The binder covered a surface made largely of loops, flanked by helices and short strands, on the 16S rRNA aminocarboxypropyltransferase of Candidatus Lokiarchaeota. All structures and binding effects described here were predicted by computation, and none was measured.

Target sequence: MAEPGQDPPAEHEATHRVPFPVQLHVLHLDQDDPKKCTSRKLNRFGLVRIHPSLRTVPVHSIKLDPFADAILGPGDRNAMLRSGLTVIDCSWNETTEGMFKRMRLKNGRRLGVDFLAANPINYAIPGKLSSVEALAASLIITGFLGEAEFLLSKFAWGHTFLELNAARIAEIKASFIDKGM

Starting binder, a 74-residue minibinder: SREELRRELRETLQRIRKIAAAIENLEEYMRSGGGSWGWVRPSPASVRETHRDLIARLRELIAEARRLAAELRQ

Predicted complex (target, then binder):
């Protein structure tokens, strides 16, 4: 096997699932926050790396940042393949904008699509996504629908995210055809 | 088959409950003014459009449930 970790694992590595083509990262700003359960579950499956501080987050990964000027789009696909995707698991309140601005995240992108949450805490609320939903939304927008479905499949409510957002996902898929992607 | 129709009806009723809950939660969000942030802060127009679309979907599901129930009575 020429490139372990980018292709199916070698046969002697047991029956692990094939790793994602995109490296996924979650920055936990509050280690004791119960809301971090979705990222911990993904980490137990080997699907994300959890970071306790920005210091260990890959500098050149695409960072989801709701205050970024640039909008995440299909043009980010290659950068995500090269450098990964990072979402930040944080509290959402009036201080959040200042926090993101002070972090000065390199390669920041904001979501341009009003995905409805399917998680039980914020069910149907636009944009109040769990970490797994933020990762899935980003993967959908950049043409990794199968990978998004796989991530969501680890959660009982994950299929509901796809159902609630079916029209949005269909429009995104149609835009790939129009752009030759 | 009648067993397949019963399964389809149960699934449709479950979808109705999910969409009804989504509408209720979105209406509460609209009443609260949507003060907290998340990954996206949608415009009031976008929220109203989403609300309208969920209501239309609910009506479609109710019509489907009524059709399935009528078929089961035949």

In the starting model, binder helix 1 lay along the target loop from Y123 to P126, and helix 2 faced target D114, L116, E163 and R168. From the loop between these helices, binder W39 reached into a hydrophobic pocket. This sequence served as the first working design.

## Mutant 1: D53N

The first mutant, D53N, was predicted to bind about as tightly as the working design and was not retained. In helix 2, the aspartate had no stable target contact, whereas the neutral asparagine packed against target A167. The salt bridge to target E163 passed from binder K18 to R15, and binder R57 lost its hydrogen bond to the E163 backbone. Gains and losses apparently balanced.

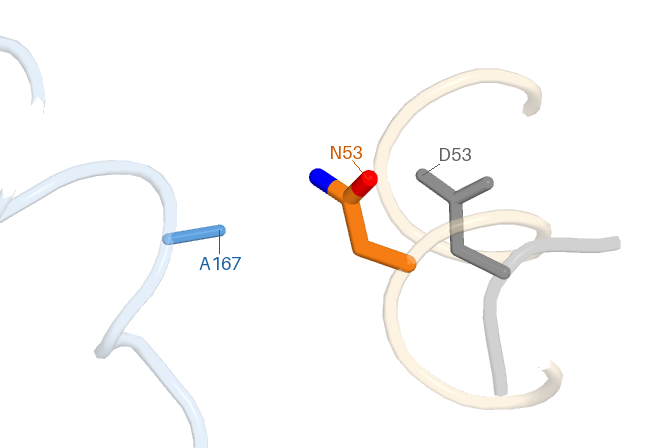
D53N beside target A167, with the old side chain in gray, the new one in orange and target residues in blue. Here and below, any dashes link polar atoms that lie close in one sampled model; the discussion ignores those that don't recur across predictions.

## Mutant 2: S46A

With S46A in the sequence, predicted affinity fell sharply. The serine, in helix 2, had hydrogen-bonded to target D114, which alanine only grazed, and binder W39 lost contact with target F100. Removing the hydroxyl probably deprived the target carboxylate of a useful partner.

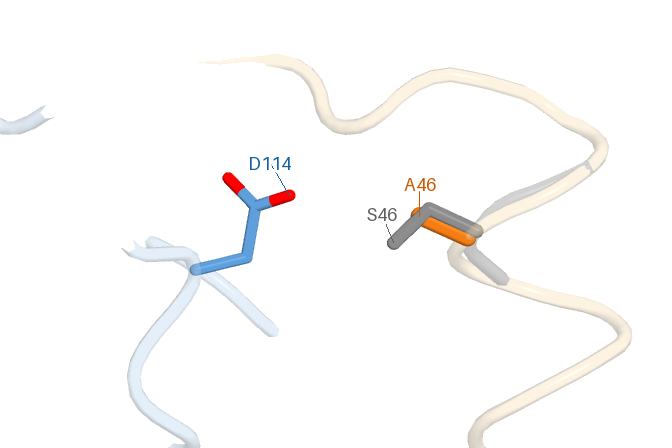
S46A beside target D114.

## Mutant 3: R57G

Next to the working design, R57G was predicted to bind far worse. The helix 2 arginine had hydrogen-bonded to the backbone of target E163, while glycine made no lasting contact. Binder T50 also lost its hydrogen bond to target R168, and W39 its packing on F100. Since D53N had shed the same E163 bond without penalty, that bond alone was unlikely to explain the drop.

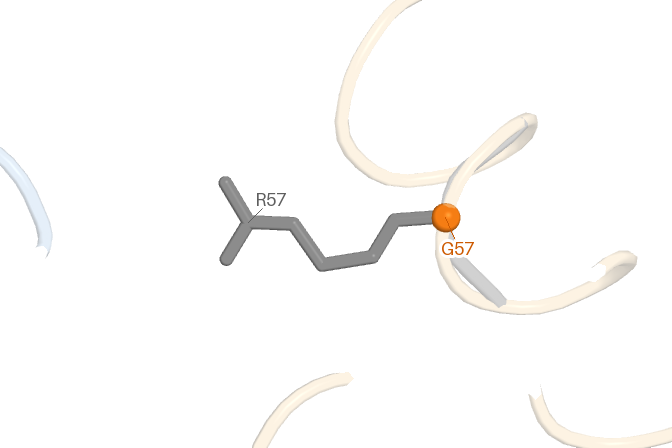
R57G, with the old binder laid onto the new pose and no target residue near enough to draw.

## Mutant 4: L26K and R57K

The double mutant L26K/R57K was predicted to be a severely impaired binder. It could not be placed reliably on the target, so its contacts were unknown. A charged residue had replaced the helix 1 leucine that rested on target P126, and a shorter cation had replaced the arginine. Their effects could not be separated.

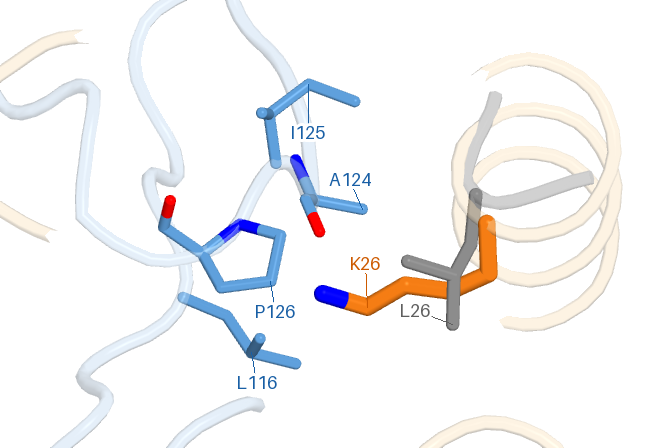
L26K near target L116, A124, I125 and P126, with the mutant laid onto the earlier design's pose.

## Mutant 5: L26W

L26W was expected to weaken the complex greatly. Tryptophan packed against target P126 just as leucine had, so the contacts did not account for the loss. The bulky indole may have fitted poorly against this loop.

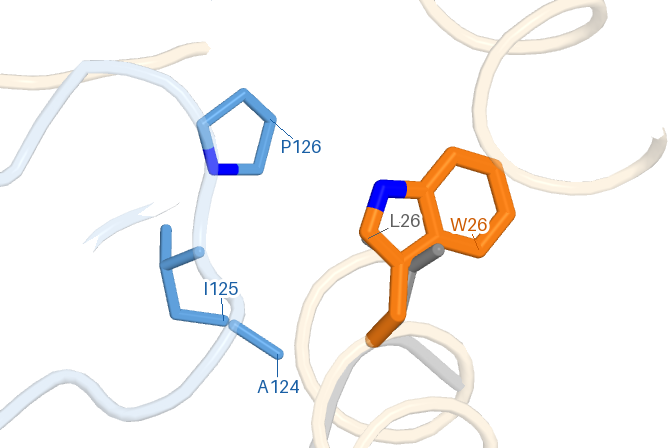
L26W with target A124, I125 and P126.

## Mutant 6: L26W and R57N

For L26W combined with R57N, the prediction was much poorer binding. No dependable binding mode emerged to show what became of the contacts with target P126 and E163. L26W had been highly unfavorable alone, which left the effect of the asparagine unresolved.

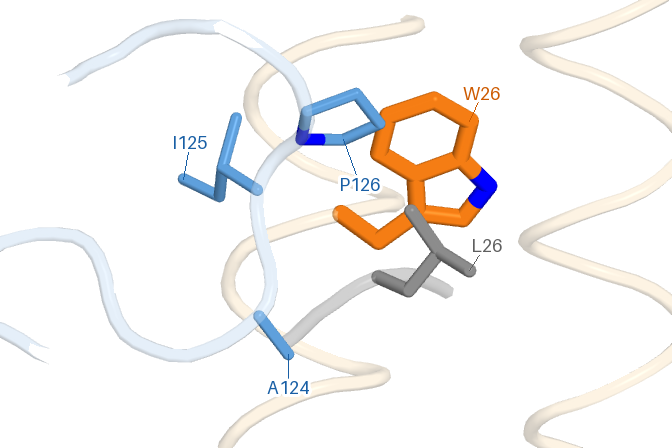
L26W in the double mutant, with target A124, I125 and P126.

## Mutant 7: R57I

The R57I mutant was computed to be a far looser binder than the working design. Its position on the target was uncertain. The isoleucine side chain is short and apolar, and could not have supplied arginine's hydrogen bond or its positive charge near target E163.

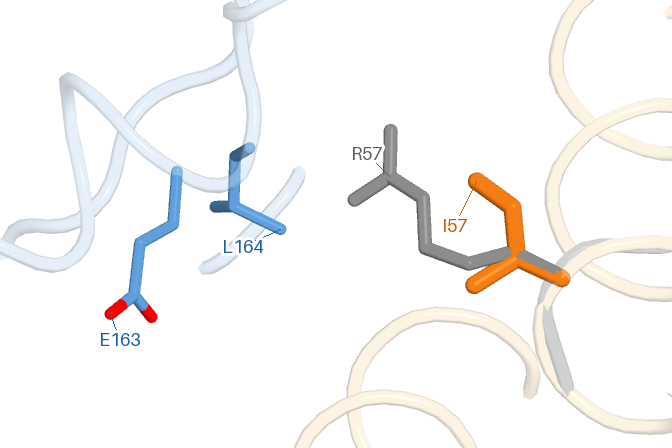
R57I near target E163 and L164, with the mutant laid onto the earlier design's pose.

## Mutant 8: I19G

Once I19G was introduced, predicted affinity was lower. The helix 1 isoleucine had only brushed target L164, and glycine made no consistent contact. Binder K18 lost its backbone hydrogen bond to target Y123 and its salt bridge to E163, and binder L26 came off P126. Glycine favors helices poorly and may have unsettled this stretch.

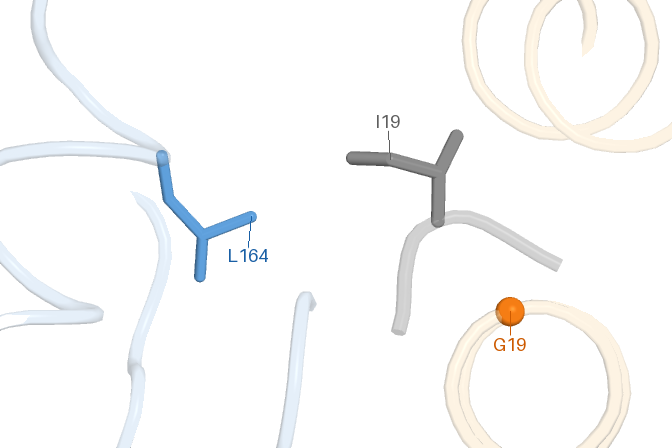
I19G beside target L164.

## Mutant 9: S46K

Compared with the working design, S46K bound worse in the prediction. Lysine packed against target D114 and P126 but did not keep serine's hydrogen bond to D114. Binder S36 gained a backbone hydrogen bond to target K128, while L26, W39 and T50 each lost a contact. Together with S46A, this suggested that the site suited a small hydrogen-bond donor.

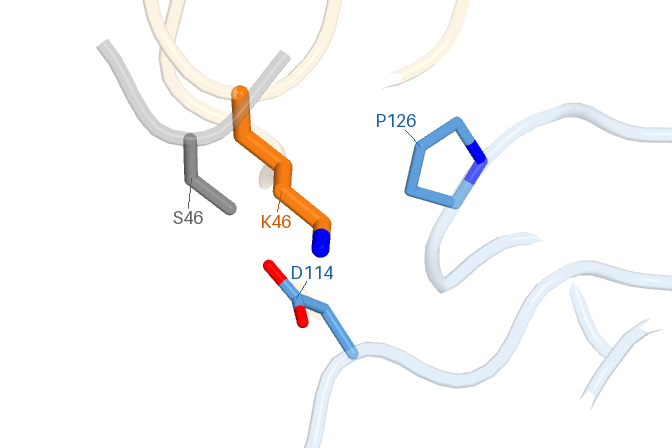
S46K with target D114 and P126.

## Mutant 10: Y29L

Y29L was predicted to be a roughly equivalent binder and was not adopted. The helix 1 tyrosine had lain against target I125, whereas leucine met K128 in a shifted pose. Binder K18 lost its polar contacts with target Y123, T160 and E163. New packing of K18 on Y123, N25 on I125 and S36 on W92 may have compensated.

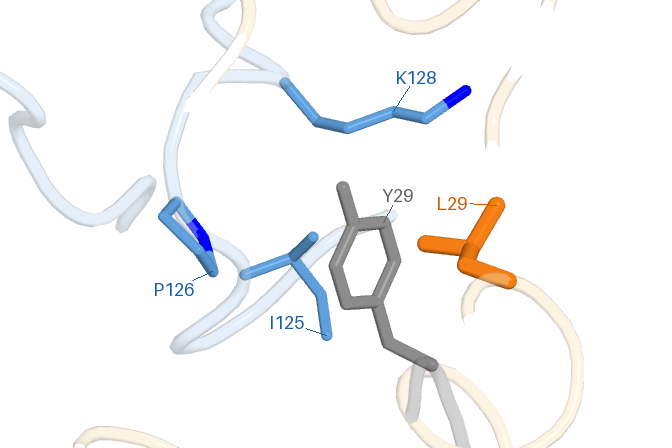
Y29L with target I125, P126 and K128.

## Mutant 11: S36D

S36D was expected to weaken the complex substantially. The serine, in the binder loop, had made glancing contact with target K128, and aspartate formed no stable contact despite its complementary charge. Binder W39 lost its packing on target F100, and R57 its bond to E163. An altered loop conformation was one possible cause.

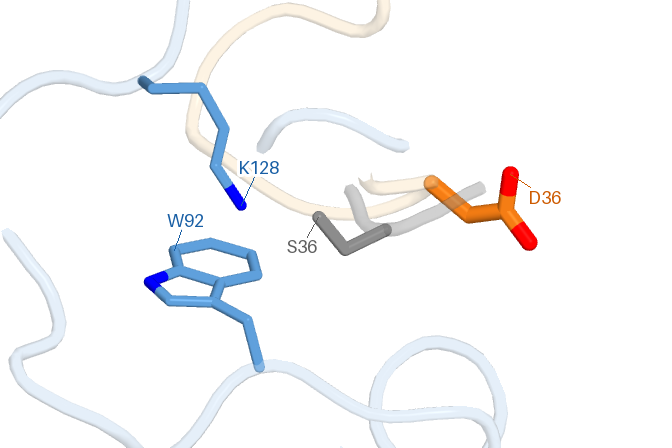
S36D with target W92 and K128.

## Mutant 12: R57A

For R57A, the predicted result was much poorer binding. The bound arrangement was too uncertain to interpret, but a methyl group could not have replaced arginine's interaction with target E163. Alanine favors helices, so helix destabilization was an unlikely common explanation for the losses at this position.

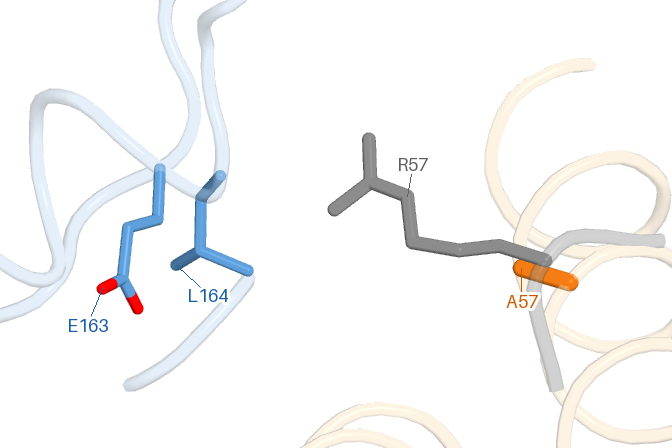
R57A with target E163 and L164.

## Mutant 13: V40A and R57A

The V40A/R57A mutant was modelled as a far looser binder than the working design. It too lacked a trustworthy placement. The loop valine had packed against target L111, D114 and G127, but the cost of shortening it was unknown because R57A alone had already caused a large drop.

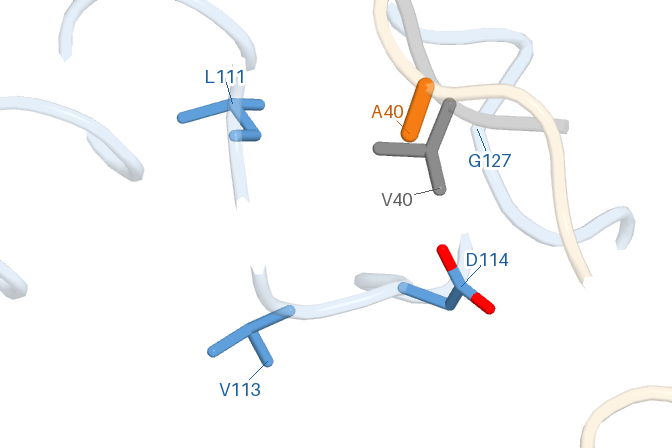
V40A with target L111, V113, D114 and G127.

## Mutant 14: T50N

With T50N in place, predicted affinity was higher, and this mutant became the working design. The helix 2 threonine had packed on target L116 and hydrogen-bonded to R168. Asparagine kept these contacts and added hydrogen bonds to the side chain and backbone of D114, probably through its longer reach. Binder R15 took over the E163 salt bridge from K18, I19 packed on E163 and Y29 on P126, while R57 lost its bond to the E163 backbone.

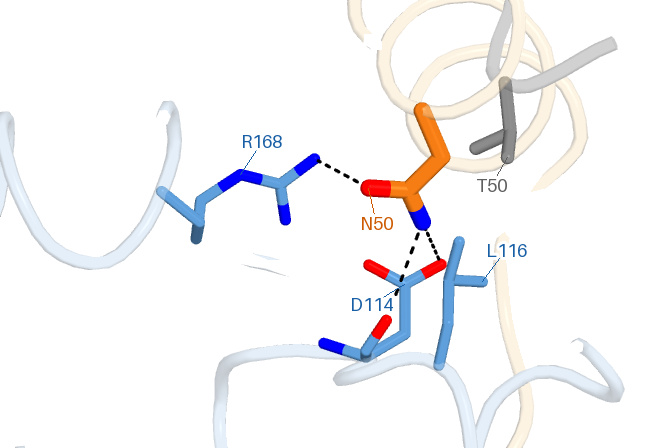
T50N with target D114, L116 and R168.

## Mutant 15: N50L

Next to the asparagine-bearing working design, N50L was predicted to bind better and was carried forward. Leucine gave up the hydrogen bonds to target D114 and R168 and packed against L116 and R168. Binder S46 now hydrogen-bonded to R168 and L26 reached L116, although V40 lost contact with target V113 and G127. The progression from threonine through asparagine to leucine suggested that filling this space mattered more than hydrogen bonding from it.

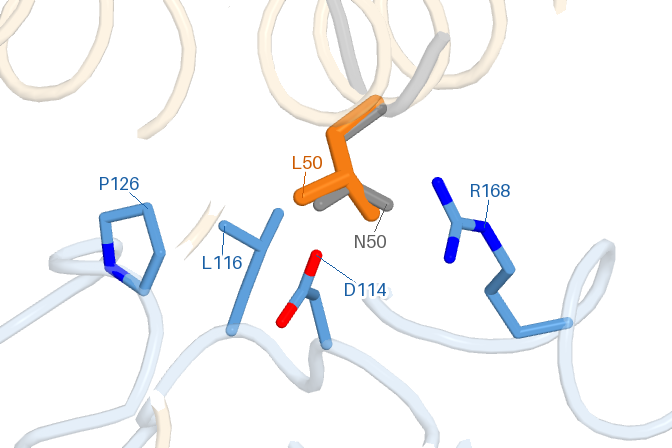
N50L with target D114, L116, P126 and R168.

## Mutant 16: W37R and V40T

The double mutant W37R/V40T was predicted to be an improved binder, and both loop substitutions were retained. In the working design, W37 had lain against target W92, N93 and E94, whereas arginine packed on F67. Threonine preserved valine's packing on target L111 and turned the contact with D114 into a hydrogen bond, as suits a hydroxyl beside a carboxylate. Binder S36 also gained a hydrogen bond to target K128. Neither substitution was tested alone, so the gain could not be assigned to either.

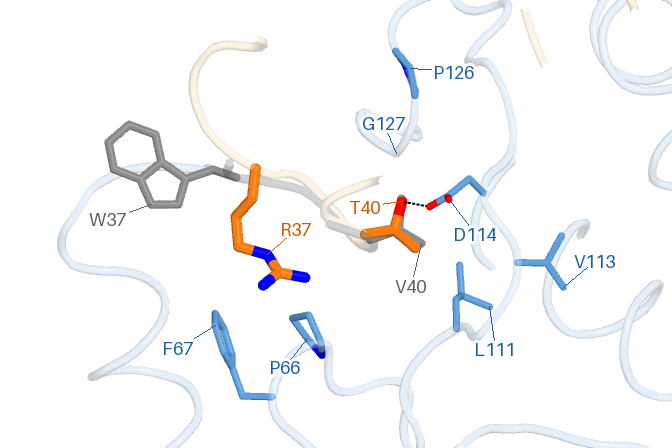
W37R and V40T with target P66, F67, L111, V113, D114, P126 and G127.

## Final design and target preferences

The best design carried W37R, V40T and T50L relative to the start and was predicted to bind far better, with a confidently modelled interface.

Final sequence: SREELRRELRETLQRIRKIAAAIENLEEYMRSGGGSRGWTRPSPASVRELHRDLIARLRELIAEARRLAAELRQ

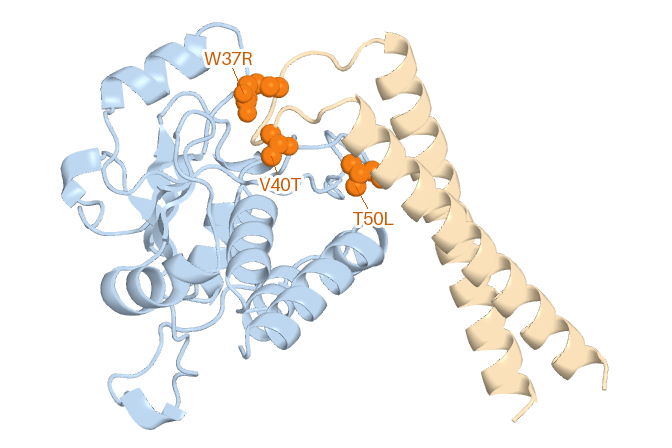
The final complex, with the target in pale blue, the binder in pale orange and side chains that differ from the start as orange spheres.

Binder W39 remained in the pocket lined by target L64, P66, V87, I88, W92, F100, L129 and A134, with a backbone hydrogen bond to G127. It appeared to be the anchor, although it was never substituted. Along helix 1, binder K18, A22, N25, L26 and Y29 followed the target loop from Y123 to P126.

The predictions favored leucines at binder positions 26 and 50, against target L116 and P126, and a small hydroxyl at 46, bonded to D114 and R168. They also favored arginine at 57, which in the final model joined binder R15 in salt-bridging target E163. Arginine at 37 and threonine at 40 were supported only as a pair, and positions 29 and 53 each tolerated the one substitution tried. The predictions disfavored glycine at 19, tryptophan at 26, aspartate at 36, alanine or lysine at 46, and every mutant that lacked R57.